The starting design was a 125-residue nanobody (VHH) that lay with its CDR3 loop against an ABM domain-containing protein from Chloroflexota, spanning a strand and a neighbouring helix. All structures and effects described here were computed rather than measured, each outcome resting on a prediction of the interface.

Target sequence: MYSRVISVYAKPGRLEDVKQLIEKSIMPAARRYAGFHYWCQMSSPETNKMMSITLWGNESDMNAFGNKELAQIMTQLQLLIEVDTLAMETFHVDLAADAIPAMIVDQISDAILVSA

Starting nanobody sequence: QVQLQESGGGLVQAGGSLRLSCAASGHTSRLNVMGWFRQAPGKEREFVGAIRLSDGSTSYADSVKDRFTISRDNAKNTVYLEMNNLKPEDTAVYYCAAANMDGDLEGLGAFANYWGQGTQVTVSS

Predicted complex (target, then binder):
Amino acid sequence: MYSRVISVYAKPGRLEDVKQLIEKSIMPAARRYAGFHYWCQMSSPETNKMMSITLWGNESDMNAFGNKELAQIMTQLQLLIEVDTLAMETFHVDLAADAIPAMIVDQISDAILVSA
Amino acid sequence: QVQLQESGGGLVQAGGSLRLSCAASGHTSRLNVMGWFRQAPGKEREFVGAIRLSDGSTSYADSVKDRFTISRDNAKNTVYLEMNNLKPEDTAVYYCAAANMDGDLEGLGAFANYWGQGTQVTVSS
């Protein structure tokens, strides 16, 4: 599993505009990829720093999303962000955990089905 | 804070060669990927190739693989595009780009911090 972490500063007064573009245009595009798993979008209102963490089941879908979808949207994004602060890092996911108890309920259901 | 200056463009006959240069000046210490894009009239800008400055690893578009080579001179903060066996379809404005990024080099198109002004390459038949 792979993670892409993007950090950038929004231009003064544009933080909400970036959030809206992500929510309305960029996140829906990611959901069209079968390898897309998760998106955590974060910001510091006091500094205008933004950070995106995305999780992907395979590197191919993560790269295709970046190279095709994000590249096309960058024309709009560059009007809202401080492009010289943009940094992108890629990670292999070594450990992950979910909140309990939703996971426990699903595991119990699966165990009942296998034993039946 | 960073300026990218392309040079080496011009007119060349089909089958010929050209070498493009991109010199980076300013606060370049965070930049670790540099590469080349091109845009022909009426077409979208397309990836040509890129190099990771730390280890010299490269990636190329399929259309230029085996004909184009990217190299670096870290002491001069310069990358080169050596273009061989040029074809009329290689005619375009060539742009240098630079980024603070890791992972797939083709991502330079989405994550570039800086772009050059471009240099024209024209291949005549």

Numbering is sequential along each chain, not by an antibody scheme. Binder residues N100 to D102 ran alongside target strand residues M88 to T90. Binder D104, G107 and A110 met the target helix between N63 and A71, binder F111 sat between helix and strands, and binder N113 and Y114 reached target V83, D84 and L86. Each variant was made from, and compared with, the best design so far, termed the current lead.

The first variant was G107H+N113S. The backbone of G107 had hydrogen-bonded to target N67, and N113 to the backbone of target V83 and L86. Relative to the starting design, the pair made the predicted interaction far weaker. No reliable pose emerged. Histidine may have crowded the helix, or serine may have fallen short of the backbone, but the two effects could not be separated.

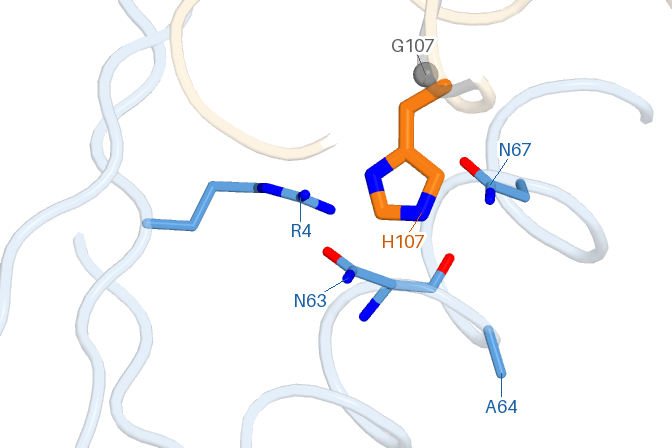
G107H laid onto the earlier pose near target R4, N63, A64 and N67, with the old side chain gray, the new one orange and target residues blue. Throughout, dashed lines are the polar contacts of just the one model drawn; the description keeps to bonds found in a majority of the models.

A112G removed a methyl group that had only grazed target V83 and L86. The variant was predicted to bind far worse and was dropped. Glycine made no consistent contact with the target. So small a loss of contact hardly explained the result, and added loop flexibility may have been the real cost.

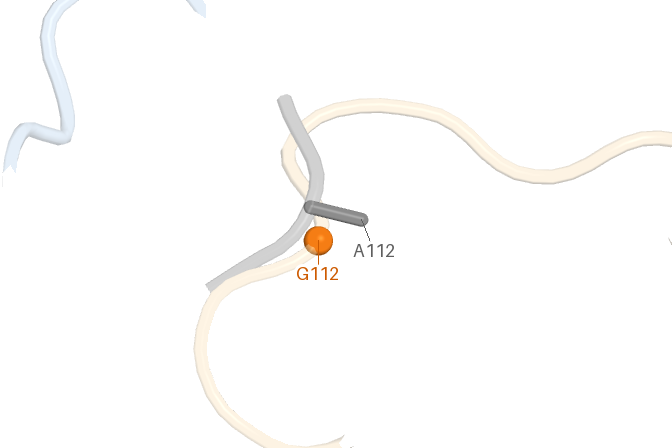
A112G, with no target residue close enough to be drawn.

N113T replaced the asparagine that bonded to the backbone of target V83 and L86. Bearing this substitution, the binder was expected to bind much less strongly. Threonine still rested against both residues but hydrogen-bonded to neither, and a new bond from binder Y114 to target D84 did not compensate. The site probably needed the reach and geometry of the asparagine amide.

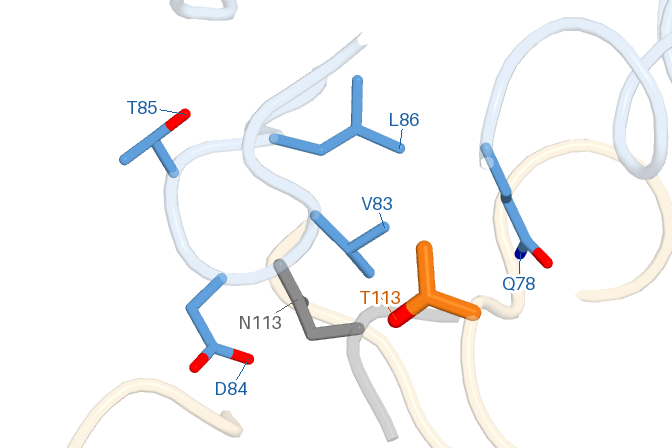
N113T with target Q78, V83, D84, T85 and L86.

N100L altered a residue whose backbone paired with that of target M88. According to the model, it decreased binding. The pose shifted: leucine lay against target D84, binder F37 met target N67 and A71, and binder E44 met target K68. Binder D102 lost its backbone bond to M88 and its contact with E89. The new framework contacts were apparently a poor exchange for pairing with the strand.

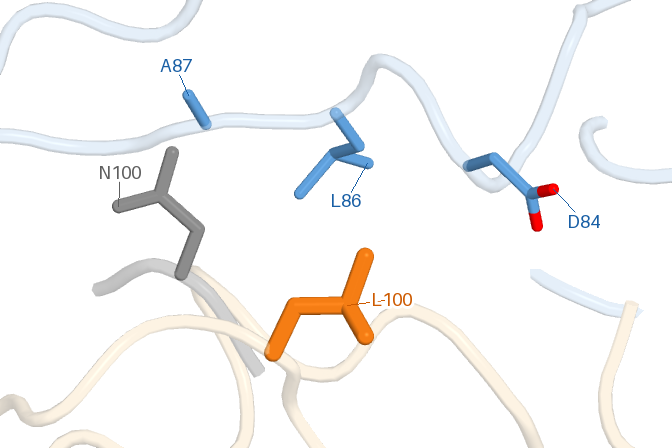
N100L with target D84, L86 and A87.

G109L+A110K changed two small residues facing the helix, where G109 had skimmed target A71 and A110 had rested on L70 and A71. In this variant, the modelled association was far weaker than in the current lead, and the binder could not be placed with confidence. A long, charged lysine plausibly suited that nonpolar patch poorly, although neither substitution was tested alone.

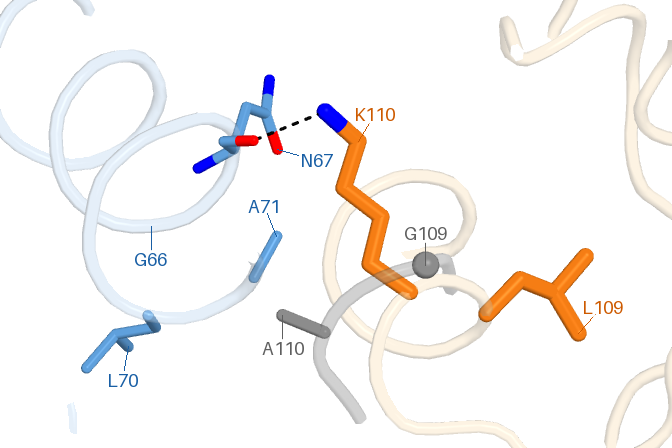
G109L+A110K with target G66, N67, L70 and A71.

N113L exchanged the amide bonded to target V83 and L86 for a hydrocarbon of similar size. In the model, it appeared to leave the binder far worse at binding, with no dependable pose. A leucine side chain cannot form hydrogen bonds, so this result, like that of N113T, suggested that filling the space was not enough.

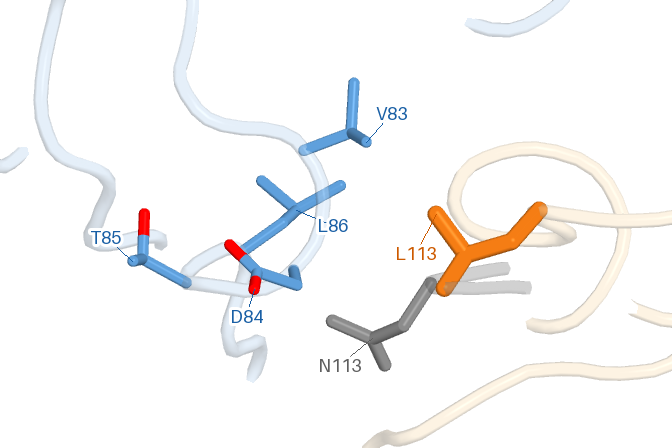
N113L with target V83, D84, T85 and L86.

Next came D104N+F111W. D104 had touched target N63 and hydrogen-bonded to N67, while F111 had nestled among target R4, I6, L70, L86 and M88. Relative to the current lead, the pair made the computed interaction much weaker. The binding geometry was unresolved. Tryptophan may have been too large for the pocket, but a cost from removing the charge of D104 could not be excluded.

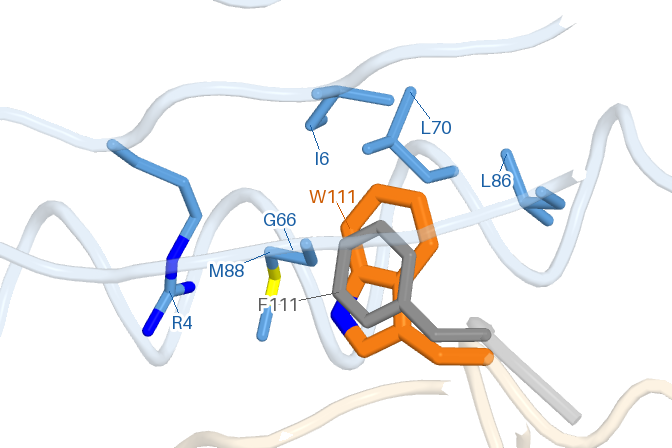
F111W with target R4, I6, G66, L70, L86 and M88.

Y114S removed an aromatic ring that had leaned on target D84. The variant was predicted to bind better and became the current lead. Serine had no persistent target contact, but binder N100 gained one with target A87. The tyrosine may have contributed little beside an acidic residue, and its removal perhaps let the loop settle against the strand.

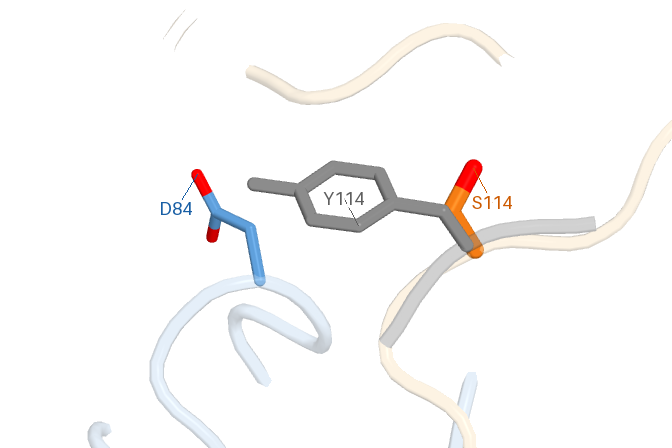
Y114S with target D84.

D102V, made on the Y114S background, replaced an aspartate that paired with the backbone of target M88, hydrogen-bonded to both backbone and side chain of T90, and lay against the like-charged E89. With this substitution, the binder was expected to bind far less strongly. No credible pose was obtained. Losing the polar bonds to T90 probably outweighed any relief from charge repulsion.

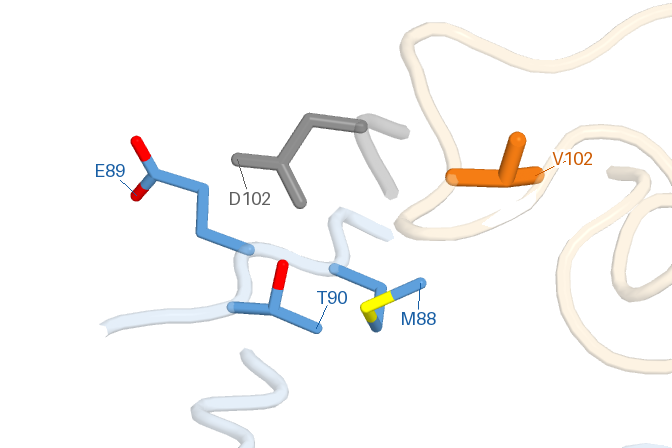
D102V laid onto the earlier pose, with target M88, E89 and T90.

M101A shortened a side chain that had lain against target M88. According to the model, it sharply decreased binding, and the position of the binder became uncertain. Alanine was presumably too short to keep the nonpolar contact between the two methionines, which may also have sheltered the adjacent backbone bonds.

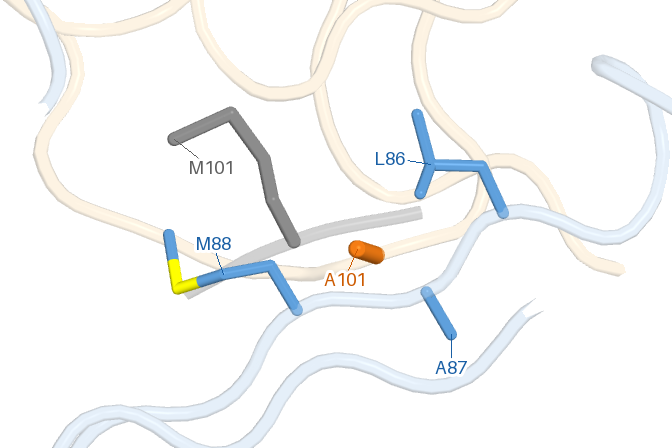
M101A laid onto the earlier pose, with target L86, A87 and M88.

E106S+G109V changed a glutamate that had rested against target N67 and the glycine that brushed A71. In this variant, the predicted association was stronger than in the current lead, and both substitutions were carried forward with Y114S. S106 hydrogen-bonded to N67, and V109 fitted against N67 and A71. Binder G107 gave up its bond to N67, while binder N113 traded its bond to V83 for a simple contact and kept the one to L86. A short polar group and a modest nonpolar one seemed to complement the helix, though their separate contributions remained unknown.

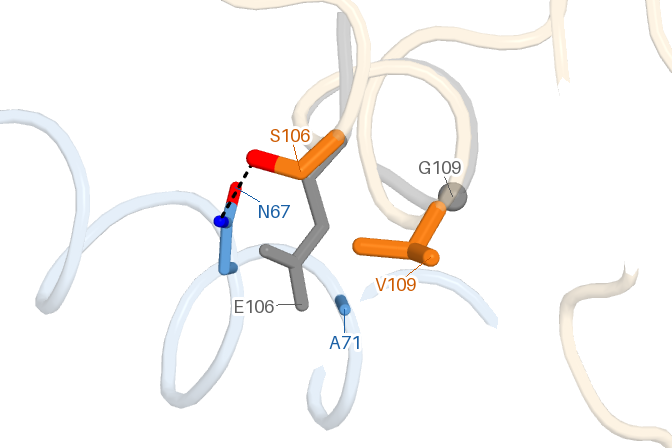
E106S+G109V with target N67 and A71.

A112D+N113Y replaced the alanine lightly touching target V83 and L86, together with the asparagine that now contacted V83 and D84 and bonded to the L86 backbone. In the model, the pair appeared to leave the binder much worse at binding. No trustworthy pose was found. Loss of the amide was consistent with the earlier results at 113, but a charge beside nonpolar residues could also have contributed.

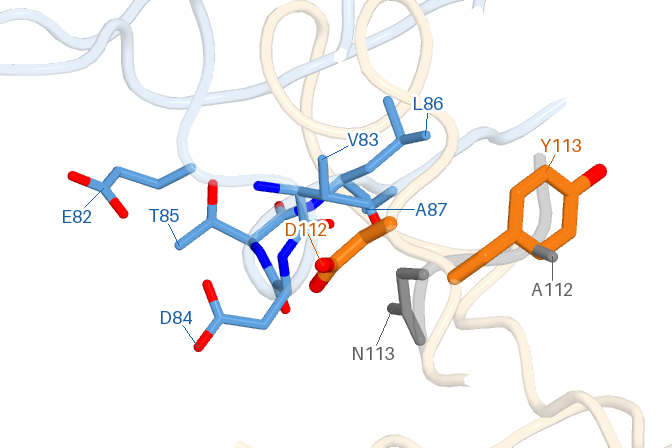
A112D+N113Y laid onto the earlier pose, with target E82, V83, D84, T85, L86 and A87.

N100L was then made in the current lead, where N100 touched target A87 as well as pairing with the M88 backbone. Relative to that lead, it made the predicted interaction far weaker, this time without a well-defined pose. Leucine has the same backbone groups, so its cost in both backgrounds suggested that the asparagine side chain helped shape the loop for pairing.

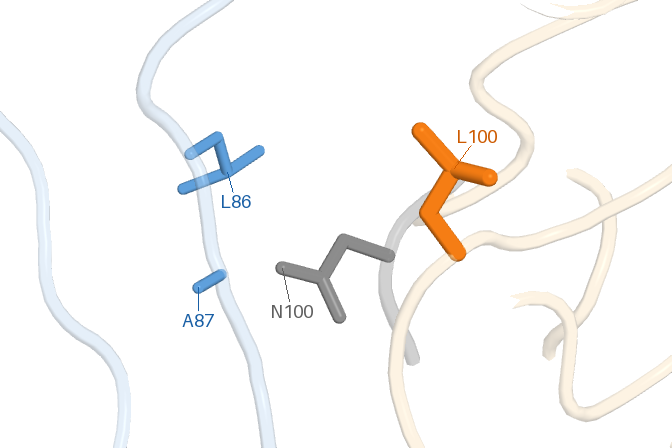
N100L with target L86 and A87.

D102N+F111Y altered the aspartate lying along target M88, E89 and T90 and the ring seated among target R4, I6, L70 and M88. The variant was computed to bind far worse and was set aside. N102 kept the hydrogen bonds without the repulsion from E89, and Y111 kept the ring contacts and added a hydrogen bond to R4. The contacts therefore did not explain the result. Partial burial of the tyrosine hydroxyl, or weaker bonds from a neutral amide, may have been responsible.

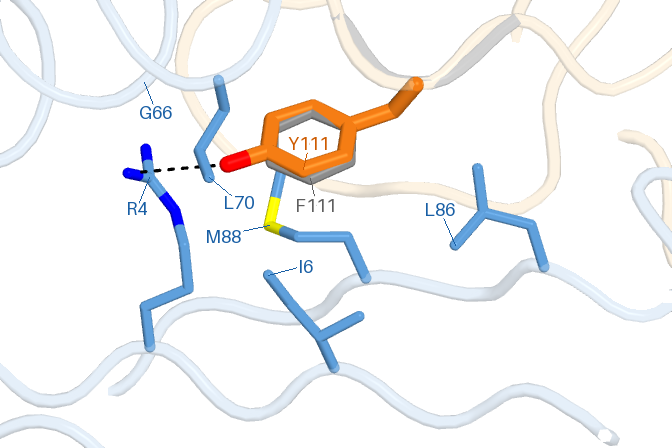
F111Y with target R4, I6, G66, L70, L86 and M88.

F111W+A112R enlarged both the ring among target R4, I6, L70 and M88 and the alanine at the edge of V83 and L86. Bearing these substitutions, the binder was predicted to bind much less strongly and could not be reliably positioned. Both tryptophan variants were compatible with a tight pocket, but each carried a second substitution, and here arginine could itself have disturbed the loop.

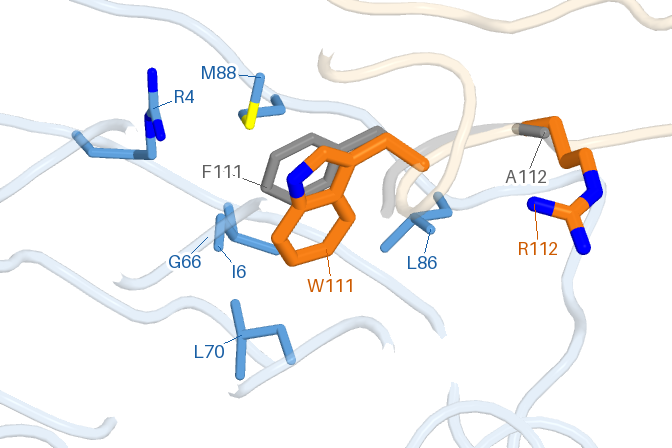
F111W+A112R with target R4, I6, G66, L70, L86 and M88.

The best design overall was E106S+G109V+Y114S. Its interface was modelled with confidence, and it was predicted to bind far better than the starting design.

Final nanobody sequence: QVQLQESGGGLVQAGGSLRLSCAASGHTSRLNVMGWFRQAPGKEREFVGAIRLSDGSTSYADSVKDRFTISRDNAKNTVYLEMNNLKPEDTAVYYCAAANMDGDLSGLVAFANSWGQGTQVTVSS

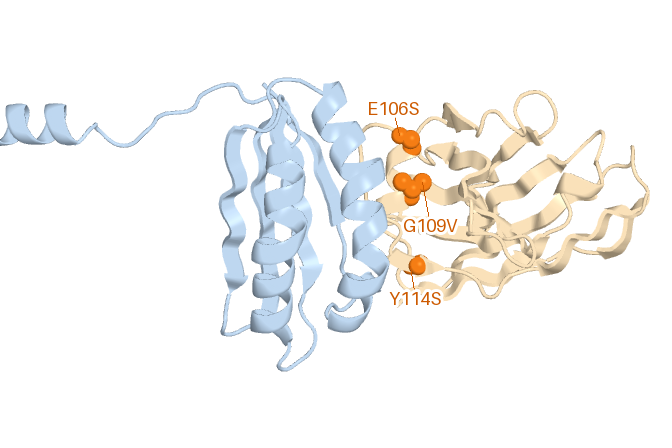
The whole final complex, with the target pale blue, the binder pale orange and side chains that differ from the start as orange spheres.

Taken together, the predictions favored a CDR3 that paired its backbone with target M88, using asparagine at binder position 100, a long nonpolar methionine at 101 and an aspartate at 102 to bond with target T90. They favored phenylalanine at 111 among target R4, I6, L70 and M88, alanine at 112, and an asparagine amide at 113 reaching the target L86 backbone. Along the target helix, the preferred combination was serine at 106 for N67, valine at 109 for N67 and A71, and alanine at 110 for L70 and A71, while serine was preferred to tyrosine at 114. The changes to avoid, on these predictions, were leucine at 100, valine at 102, shorter side chains at 101 or 112, and loss of the amide at 113. Larger rings at 111 and charges at 110 or 112 also appeared unfavorable, though that evidence came only from paired substitutions.